# Side-chain changes in a minibinder against a GntR family regulator

The starting design was a 94-residue helical minibinder, modelled against a Frankiaceae transcriptional regulator of the GntR family with a UTRA sensor domain. It lay across a target loop and the end of a nearby helix, touching them chiefly with its own fourth helix. All structures and outcomes here were computed, so statements about binding are predictions with no measured affinity behind them.

Target sequence: MSAPSRPPYTRIAASLRDKIEAGEYPPGSRLPPHRELARTFNAAQETIRRAIAQLQAEGLVETRGQHGTFVQTRPSVRRITTDFYRRRPPGSTESTSPFARSAAASGGRASWDHQTTRETADEQVAERLAIQPGEPVIVTRYLYRYDGTPIQTAVSWEPAALTAGTPIELPEEGAAIGVVARFDLIGQRIDSVEEEIVSRLPTADEGKALELPPGVSVLAMKRTYRVGDKPVETADIVMAGHRSILSYRLAVT

Starting binder sequence: SEGLYKAVFEILMERGREIQKELGAVDPEAIEKEFKETLKVMLKRPFFRMLLEKGAKGELTDDERYKLNAFFEYAVNAVKRLVKKYREEAEAKQ

Here is the predicted structure of the unmutated complex.
């Protein structure tokens, strides 16, 4: 009586995975060519190809065409801490965005695209901002990159009644960058932030925009900044789940 | 309040003449109109009015002066966009 068999490529994939995890093939190194692996495992090259495809689907290796198959370096993971919300001291000339500061603290490099439009609040946005549906809002849509790869999208809504006719009307074109610093500039001293975070599967558009591997979840955040009880900015934020750590150290009062 | 408006408007018009000198062929009346309209919107902000009043009394902190200057740059940028638009229209007609 033989035990139930598994496809041969799954055993080969498991063996290669174990070698990668043990460091026999270090991160960033090149695996032996398929024909050499075929000799090593006494298997057809098609079987090796399927084993490599499985490892690639697991995010352990990357095929670079004629250059070969490489052990994946750990993807750049951005760690977001509560320092993201810190206020700069009065008189500071620091103009670094909170996203760029978070990226640098994680050892990576930040960039982003943005587009700002005037729109009207729908019912959900109006409720979150404590304004009436149909009131004017300033909407900014972001695509953030970490080490050149998409990592986060955001949509930010601000009441035009607060920001129009001020230096912060266009969030990315003024002297201050980041919501806390921008609202300080116009005398709106933010004193709290609320985050509501869920894990879920991405929409098709999110998967495309963030270039997500199959089966990777997102962290979807609704964030609202307040001055006292008054909401002054609310945002929908979608973060690549495999590349984002949210880390909290909170004072216990 | 009208004296403060006039003083702010004169500051903005001086910057507008510098912009026109730098960028050229723009109707001075269009610049004046743009500053008037922008200043009207800015003056709806109580925080901006407070900064102006403190400025007139010589009571601005360095931080408040920085913030007041940001409001002035907002107005200057509105005019810069207008000047860019005029140049583009003039080139299209030439």
């Amino acid at each position: 009586m033989s035990a139930p068999s598994r496809p041969p490529y799954t055993r080969i994939a498991a063996s290669l995975r174990d070698k990668i995890e043990a460091g026999e093939y270090p991160p960033g190194s090149r695996l032996p060519p398929h024909r050499e692996l075929a000799r090593t495992f006494n298997a057809a090259q098609e079987t090796i190809r399927r084993a490599i495809a499985q490892l690639q689907a697991e995010g352990l290796v990357e095929t670079r065409g004629q250059h070969g198959t490489f052990v994946q370096t750990r993807p750049s993971v951005r760690r977001i801490t509560t320092d993201f919300y810190r206020r700069r001291p009065p008189g500071s000339t620091e103009s670094t965005s909170p996203f760029a500061r978070s990226a640098a603290a994680s050892g990576g490099r930040a960039s982003w695209d943005h587009q700002t439009t005037r729109e009207t609040a729908d019912e959900q946005v109006a409720e979150r901002l404590a304004i009436q549906p149909g009131e004017p809002v300033i909407v900014t849509r972001y695509l953030y990159r970490y080490d050149g790869t998409p990592i986060q999208t955001a949509v930010s809504w601000e009441p035009a009644a607060l920001t129009a006719g001020t230096p912060i009307e266009l969030p990315e074109e003024g002297a201050a960058i980041g919501v806390v610093a921008r609202f300080d500039l116009i005398g709106q001293r933010i004193d709290s932030v609320e985050e509501e975070i869920v894990s879920r599967l991405p929409t098709a558009d999110e998967g495309k925009a963030l270039e997500l591997p199959p089966g990777v979840s997102v962290l979807a955040m609704k964030r609202t900044y307040r001055v006292g009880d008054k909401p002054v900015e609310t945002a929908d934020i979608v973060m690549a789940g495999h590349r984002s750590i949210l880390s909290y150290r909170l004072a216990v009062t | 309040s009208e004296g403060l408006y006039k003083a702010v408007f004169e500051i903005l018009m001086e910057r507008g003449r510098e912009i026109q000198k730098e960028l050229g062929a723009v109707d001075p009346e269009a610049i004046e109109k743009e500053f008037k309209e922008t200043l009207k919107v800015m003056l709806k902000r109580p925080f901006f009015r407070m900064l102006l009043e403190k400025g007139a009394k010589g009571e601005l902190t360095d931080d408040e002066r920085y913030k007041l200057n940001a409001f002035f740059e907002y107005a200057v940028n509105a005019v810069k966009r207008l000047v860019k638009k005029y140049r583009e229209e003039a080139e299209a007609k030439q």

On that fourth helix, Tyr66, Lys67 and Ala70 gathered around target Leu185, while Phe71 and Tyr74 covered the loop around target Thr166 and Pro167. Binder Val41, Arg45 and Phe47 reached the same surface from the second helix, the loop after it and the third helix. This design served as the initial running best.

## Step 1. p.Arg45His and p.Asp63Gln

Binder Arg45 hydrogen-bonded to the backbone of target Ala161 and Ala164 and rested against Thr166. Asp63, on the fourth helix, only grazed target Pro90 and Gly91. With both swapped, the design ranked about level, and the running best stood. His45 kept the Ala164 bond and the Thr166 contact, while Gln63 brushed Pro90. Arginine's longer reach to Ala161 seemed dispensable.

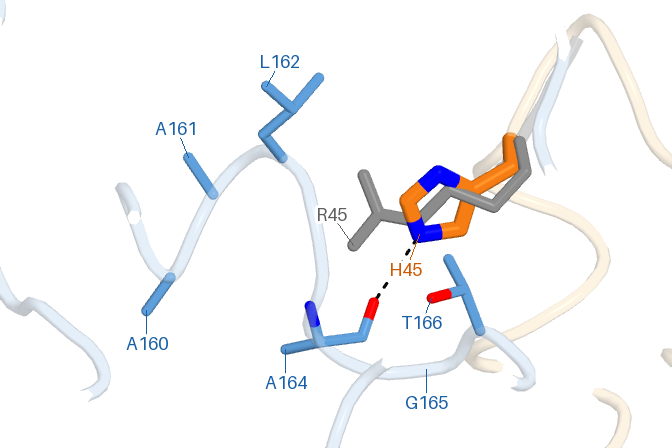
The p.Arg45His swap beside target Ala161, Ala164 and Thr166, with the old side chain gray, the new one orange and target residues blue. In every panel, a dashed line is a polar contact in that particular model; some don't hold up in repeat predictions, and the text doesn't count them.

## Step 2. p.Asp63Ile

Binder Asp63, at the fringe of the site by target Pro90 and Gly91, became a branched hydrophobic residue. The predicted effect was negative, and the swap was dropped. No reliable pose emerged. Since glutamine had been tolerated, this position may prefer a polar side chain, although aspartate's faint contacts explained little.

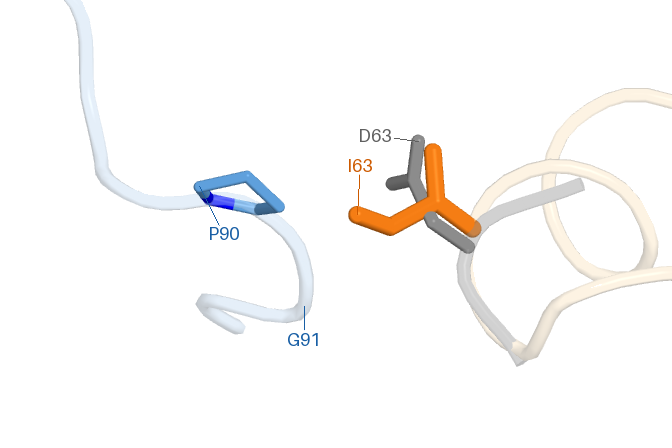
The p.Asp63Ile swap near target Pro90 and Gly91.

## Step 3. p.Arg45Phe and p.Ala70Ile

Binder Arg45 donated hydrogen bonds to the target loop's backbone, and the small Ala70 sat against target Pro167 and Leu185. The variant ranked far lower and was discarded. It could not be placed on the target with confidence. Phenylalanine has no side-chain donor, and isoleucine may have crowded a space that suited alanine, but the two effects could not be separated.

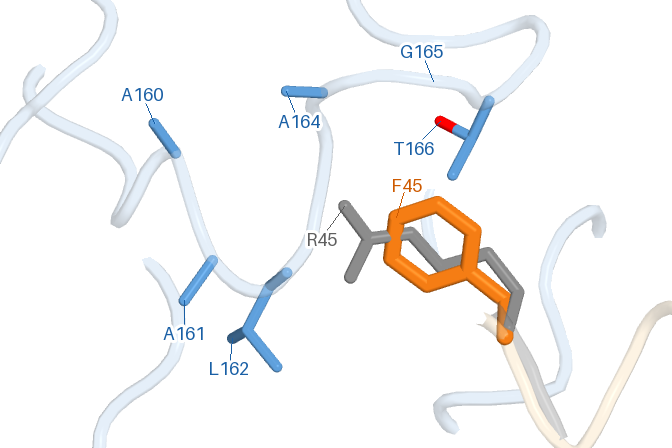
The p.Arg45Phe swap beside target Ala161, Ala164 and Thr166.

## Step 4. p.Val41Leu, p.Tyr66Leu and p.Phe71Tyr

Binder Val41 touched target Gly165, Tyr66 leaned on Leu185, and Phe71 lay among Thr166, Pro167 and Ile186. Together the swaps had a large negative predicted effect, leaving the starting design in place. The binding mode became uncertain. Removing the ring at 66 or pushing a hydroxyl into the largely nonpolar surroundings of 71 could each have contributed.

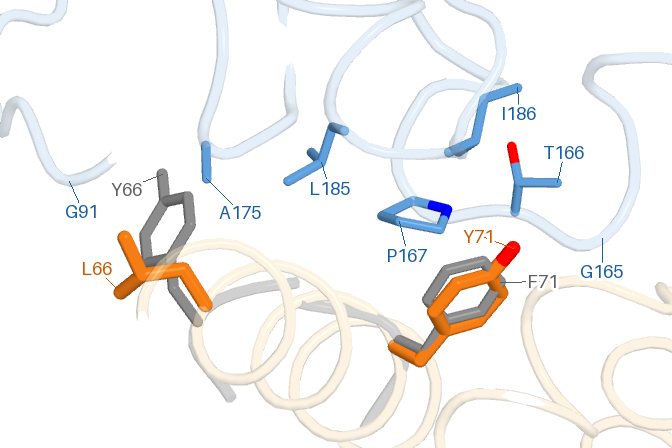
The p.Phe71Tyr and p.Tyr66Leu swaps near target Thr166, Pro167, Leu185 and Ile186.

## Step 5. p.Ile31Val

Binder Ile31, on the second helix, made no lasting contact with the target, and valine shortened it by one carbon. The design ranked far higher and became the running best. Val31 also stayed clear of the target, but binder Met42 now touched target Gly165 and binder Arg81 reached Leu170. A small change in the binder's own packing may have seated it better, an indirect effect whose route the contacts did not reveal.

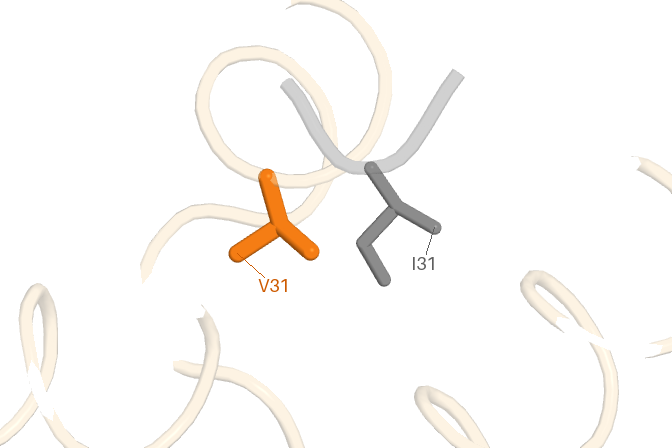
The p.Ile31Val swap, with no target residue near enough to be drawn.

## Step 6. p.Tyr66Gln and p.Tyr74Asp

Binder Tyr66 rested on target Leu185, while Tyr74 spread over Gly165, Thr166, Pro167 and Glu169 and hydrogen-bonded to the last of these. Exchanging both rings for polar groups sent the design far lower in rank, and neither swap was kept. No trustworthy complex was obtained. Much nonpolar contact was presumably lost, and Asp74 would have brought a negative charge close to target Glu169.

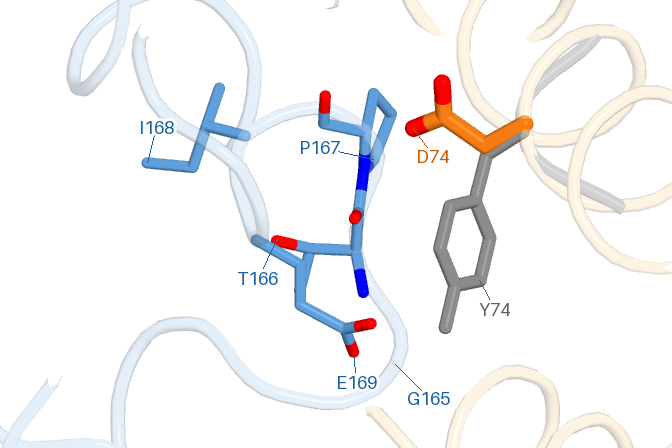
The p.Tyr74Asp swap beside target Gly165, Thr166, Pro167 and Glu169.

## Step 7. p.Met42Asn, p.Arg45Leu and p.Phe47Ser

Binder Met42 touched target Gly165, and Phe47 covered Ile186 and Gly187. Arg45 held its backbone bonds while lying against target Leu162 and Thr166. The predicted effect was strongly negative, so the running best was unchanged. The binder's position was left unresolved. Serine could hardly have replaced a phenyl ring over Ile186, a plausible cause but one confounded by the other swaps.

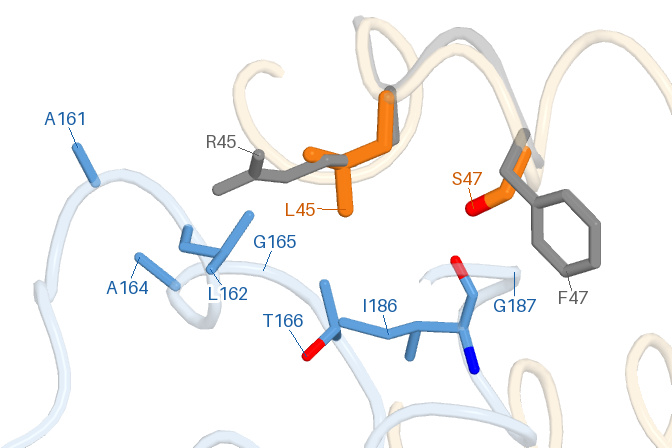
The p.Arg45Leu and p.Phe47Ser swaps near target Leu162, Thr166, Ile186 and Gly187.

## Step 8. p.Arg45Met, p.Lys67Ile and p.Tyr74His

Binder Arg45 bonded to the backbone of target Ala161 and Ala164, Lys67 lay along Leu185, and Tyr74 covered the stretch from Gly165 to Glu169. This combination ranked far below the running best and was set aside. It too lacked a dependable pose. Histidine offers a smaller, more polar face than tyrosine, and isoleucine is less flexible than lysine, but no single swap could be blamed.

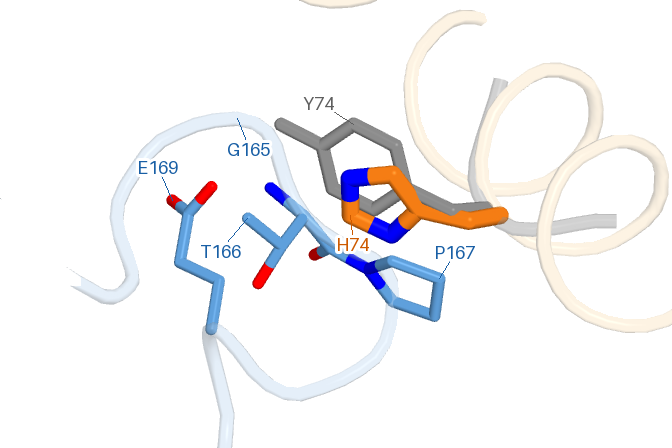
The p.Tyr74His swap beside target Gly165, Thr166, Pro167 and Glu169.

## Step 9. p.Val41Leu and p.Phe71Trp

Binder Val41 by now touched target Ala164, and Phe71 still lay among Thr166, Pro167 and Ile186. Enlarging both had a positive predicted effect, and the pair entered the running best. Leu41 spanned target Ala164 and Gly165, while binder Met42 lost its Gly165 contact. Trp71 kept the old packing and added a hydrogen bond to the backbone of target Leu185.

The indole probably suited this spot by combining a broad nonpolar face with an NH donor, though the credit could not be divided between the swaps. Leucine's presence here also suggested that the loss in step 4 had come from position 66 or 71.

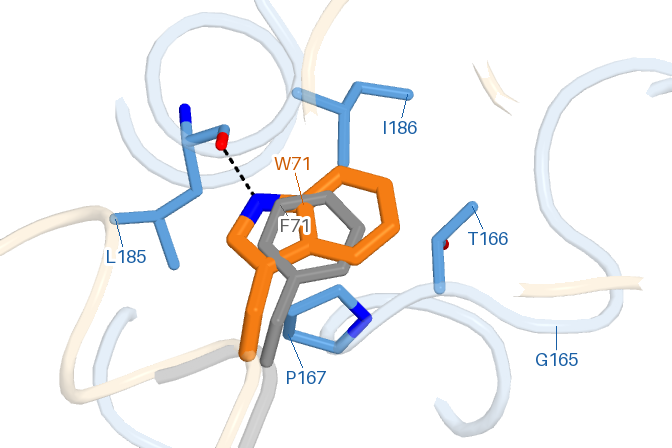
The p.Phe71Trp swap among target Thr166, Pro167, Leu185 and Ile186.

## Step 10. p.Arg45Asn, p.Glu53Asp and p.Tyr74Phe

Binder Arg45 and Tyr74 still hydrogen-bonded to the target loop, through its backbone and Glu169 respectively. Glu53, on the third helix, had no regular target partner. The variant ranked higher, and all three swaps were carried forward. Asn45 merely skimmed target Thr166, and Asp53 stayed off the interface. Phe74 retained the packing on Gly165, Thr166, Pro167 and Glu169 without the hydroxyl's bond.

The hydrogen bonds from 45 and 74 were thus not essential, and the ring at 74 appeared to matter more than its hydroxyl. The contacts did not show which swap produced the gain.

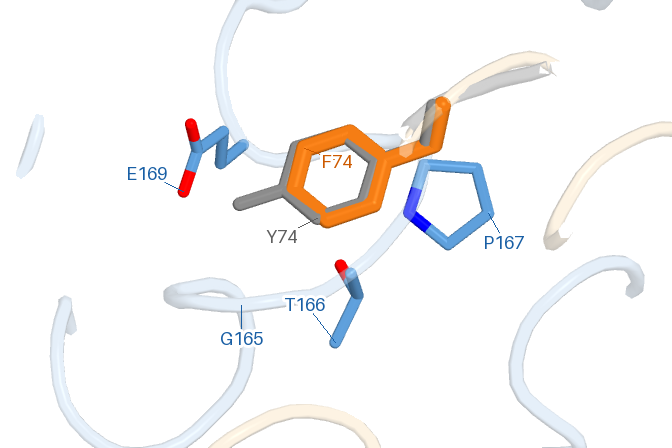
The p.Tyr74Phe swap beside target Gly165, Thr166, Pro167 and Glu169.

## Step 11. p.Ala7Glu, p.Phe35Tyr and p.Lys93Ala

Binder Ala7, Phe35 and Lys93, on the first, second and fourth helices, had no persistent target contacts. Swapping them had a large negative predicted effect, and none was retained. The new residues gained no partners, and binder Leu41 lost touch with target Ala164. Added polarity at 7 or 35 may have disturbed the helical bundle, since so small a contact change hardly explained the drop.

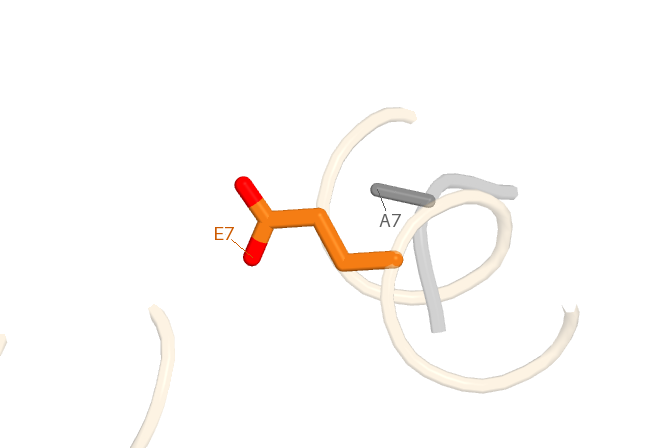
The p.Ala7Glu swap, with no target residue close enough to appear.

## Step 12. p.Val26Glu, p.Thr38Asn and p.Leu41Lys

Binder Leu41 covered target Ala164 and Gly165, whereas Val26 in a loop and Thr38 on the second helix made no sustained contact. The design ranked lower and was not adopted. None of the new residues engaged the target steadily. Lysine's charge was probably a poor match for the small, uncharged surface that leucine had covered, although the other swaps may have contributed.

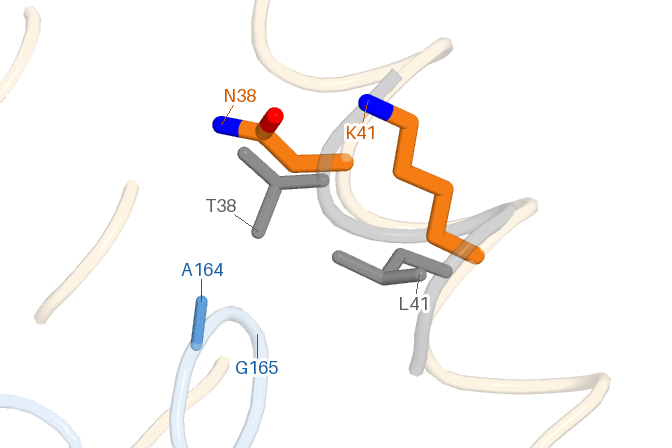
The p.Leu41Lys and p.Thr38Asn swaps near target Ala164 and Gly165.

## Step 13. p.Leu41Met, p.Asp63Glu and p.Arg81Met

Binder Leu41 lay on target Ala164 and Gly165, and Asp63 grazed Gly91. Arg81, on the fourth helix, touched target Leu170 and by this stage formed a salt bridge with Glu169. The predicted effect was markedly negative, and the running best held. Met41 preserved leucine's contacts, Glu63 brushed Pro90, and Met81 still touched Leu170. The clearest loss was the salt bridge, making it the likeliest cause, though it was not tested alone.

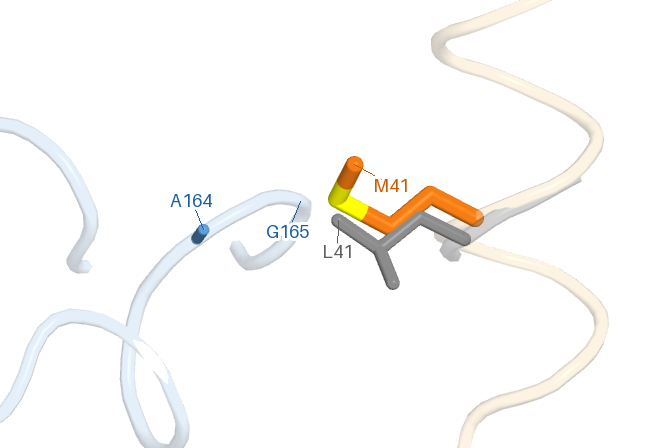
The p.Leu41Met swap beside target Ala164 and Gly165.

## Step 14. p.Phe47Arg, p.Phe74Val and p.Arg81Met

Binder Phe47 covered target Leu185, Ile186 and Gly187, Phe74 lay across the loop around Pro167, and Arg81 paired with Glu169. The resulting design ranked far lower, so the swaps were abandoned. No credible placement was found. Putting a charge on a hydrophobic patch, shrinking the ring at 74 to valine and removing the salt bridge could all have weakened the predicted interface.

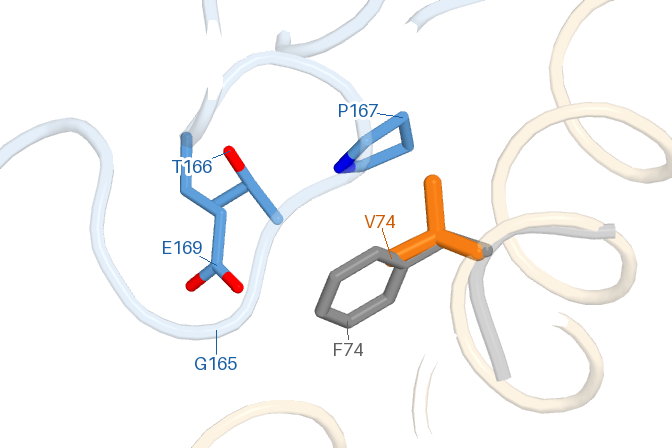
The p.Phe74Val swap beside target Gly165, Thr166, Pro167 and Glu169.

## Step 15. p.Gly55Ala

Binder Gly55, on the third helix, had no stable contact with the target. Adding a methyl group left the rank essentially unchanged, and the running best kept its glycine. Ala55 likewise stayed off the interface. Alanine generally favors helices, but no advantage was apparent here.

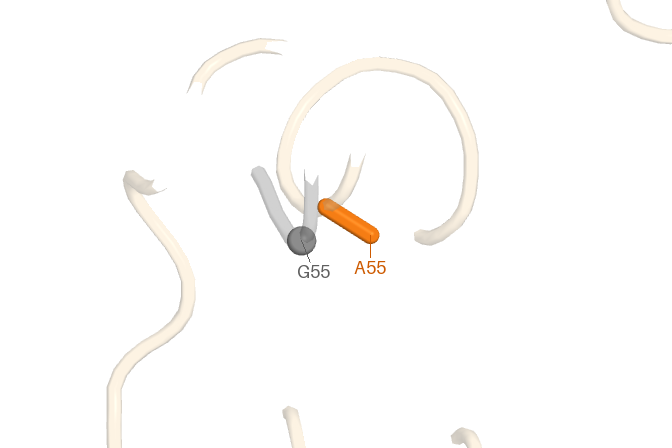
The p.Gly55Ala swap, with no target residue within drawing range.

## Step 16. p.Ile11Arg

Binder Ile11, on the first helix, did not consistently touch the target. With arginine in its place the design ranked lower, and the swap was rejected. Arg11 found no target partner, and binder Leu41 again lost its contact with target Ala164. A long, charged side chain may have upset the packing between the binder's helices.

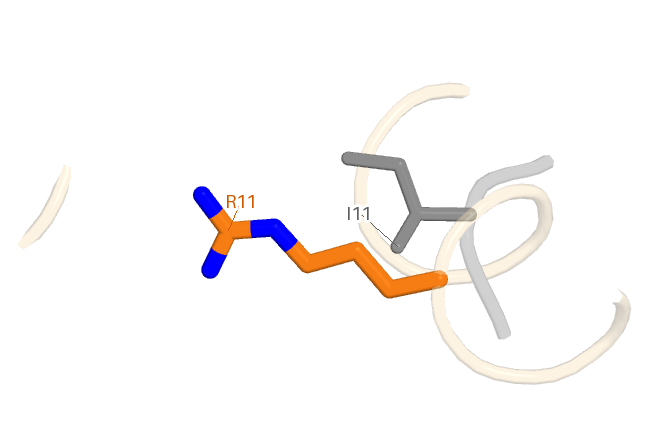
The p.Ile11Arg swap, with no target residue near enough to be shown.

## The resulting design and what the target favored

The overall best was the design from step 10, carrying p.Ile31Val, p.Val41Leu, p.Arg45Asn, p.Glu53Asp, p.Phe71Trp and p.Tyr74Phe. It ranked far higher than the start, and its interface was predicted with confidence.

Final binder sequence: SEGLYKAVFEILMERGREIQKELGAVDPEAVEKEFKETLKLMLKNPFFRMLLDKGAKGELTDDERYKLNAWFEFAVNAVKRLVKKYREEAEAKQ

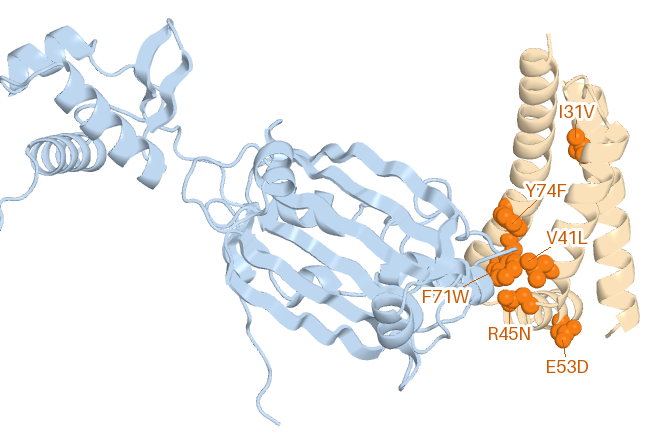
The whole final complex, with the target pale blue, the binder pale orange and the side chains that differ from the start as orange spheres.

The predictions favored a mainly nonpolar binder face covering target Ala164 to Pro167 and Leu185 to Gly187. Aromatic rings carried much of it: Phe47 over Ile186, Phe74 along the loop, and Trp71 between the two segments, donating a hydrogen bond to the Leu185 backbone. Binder Tyr66, the long Lys67 and the small Ala70 enclosed target Leu185, while the aliphatic Leu41 covered Ala164 and Gly165. At the edge, a positive charge at binder position 81 complemented target Glu169. Binder positions 45 and 63 accepted some polar alternatives.

The predictions argued against charge at binder positions 41 and 47, smaller side chains at 47, 66 and 74, added bulk at 70 and loss of Arg81, although these cautions rested on combined swaps. Isoleucine at 63 and arginine at 11 were each unfavorable alone. Residues away from the interface also deserved care, since the one large predicted gain in a single step came from valine at 31, which made no steady contact with the target.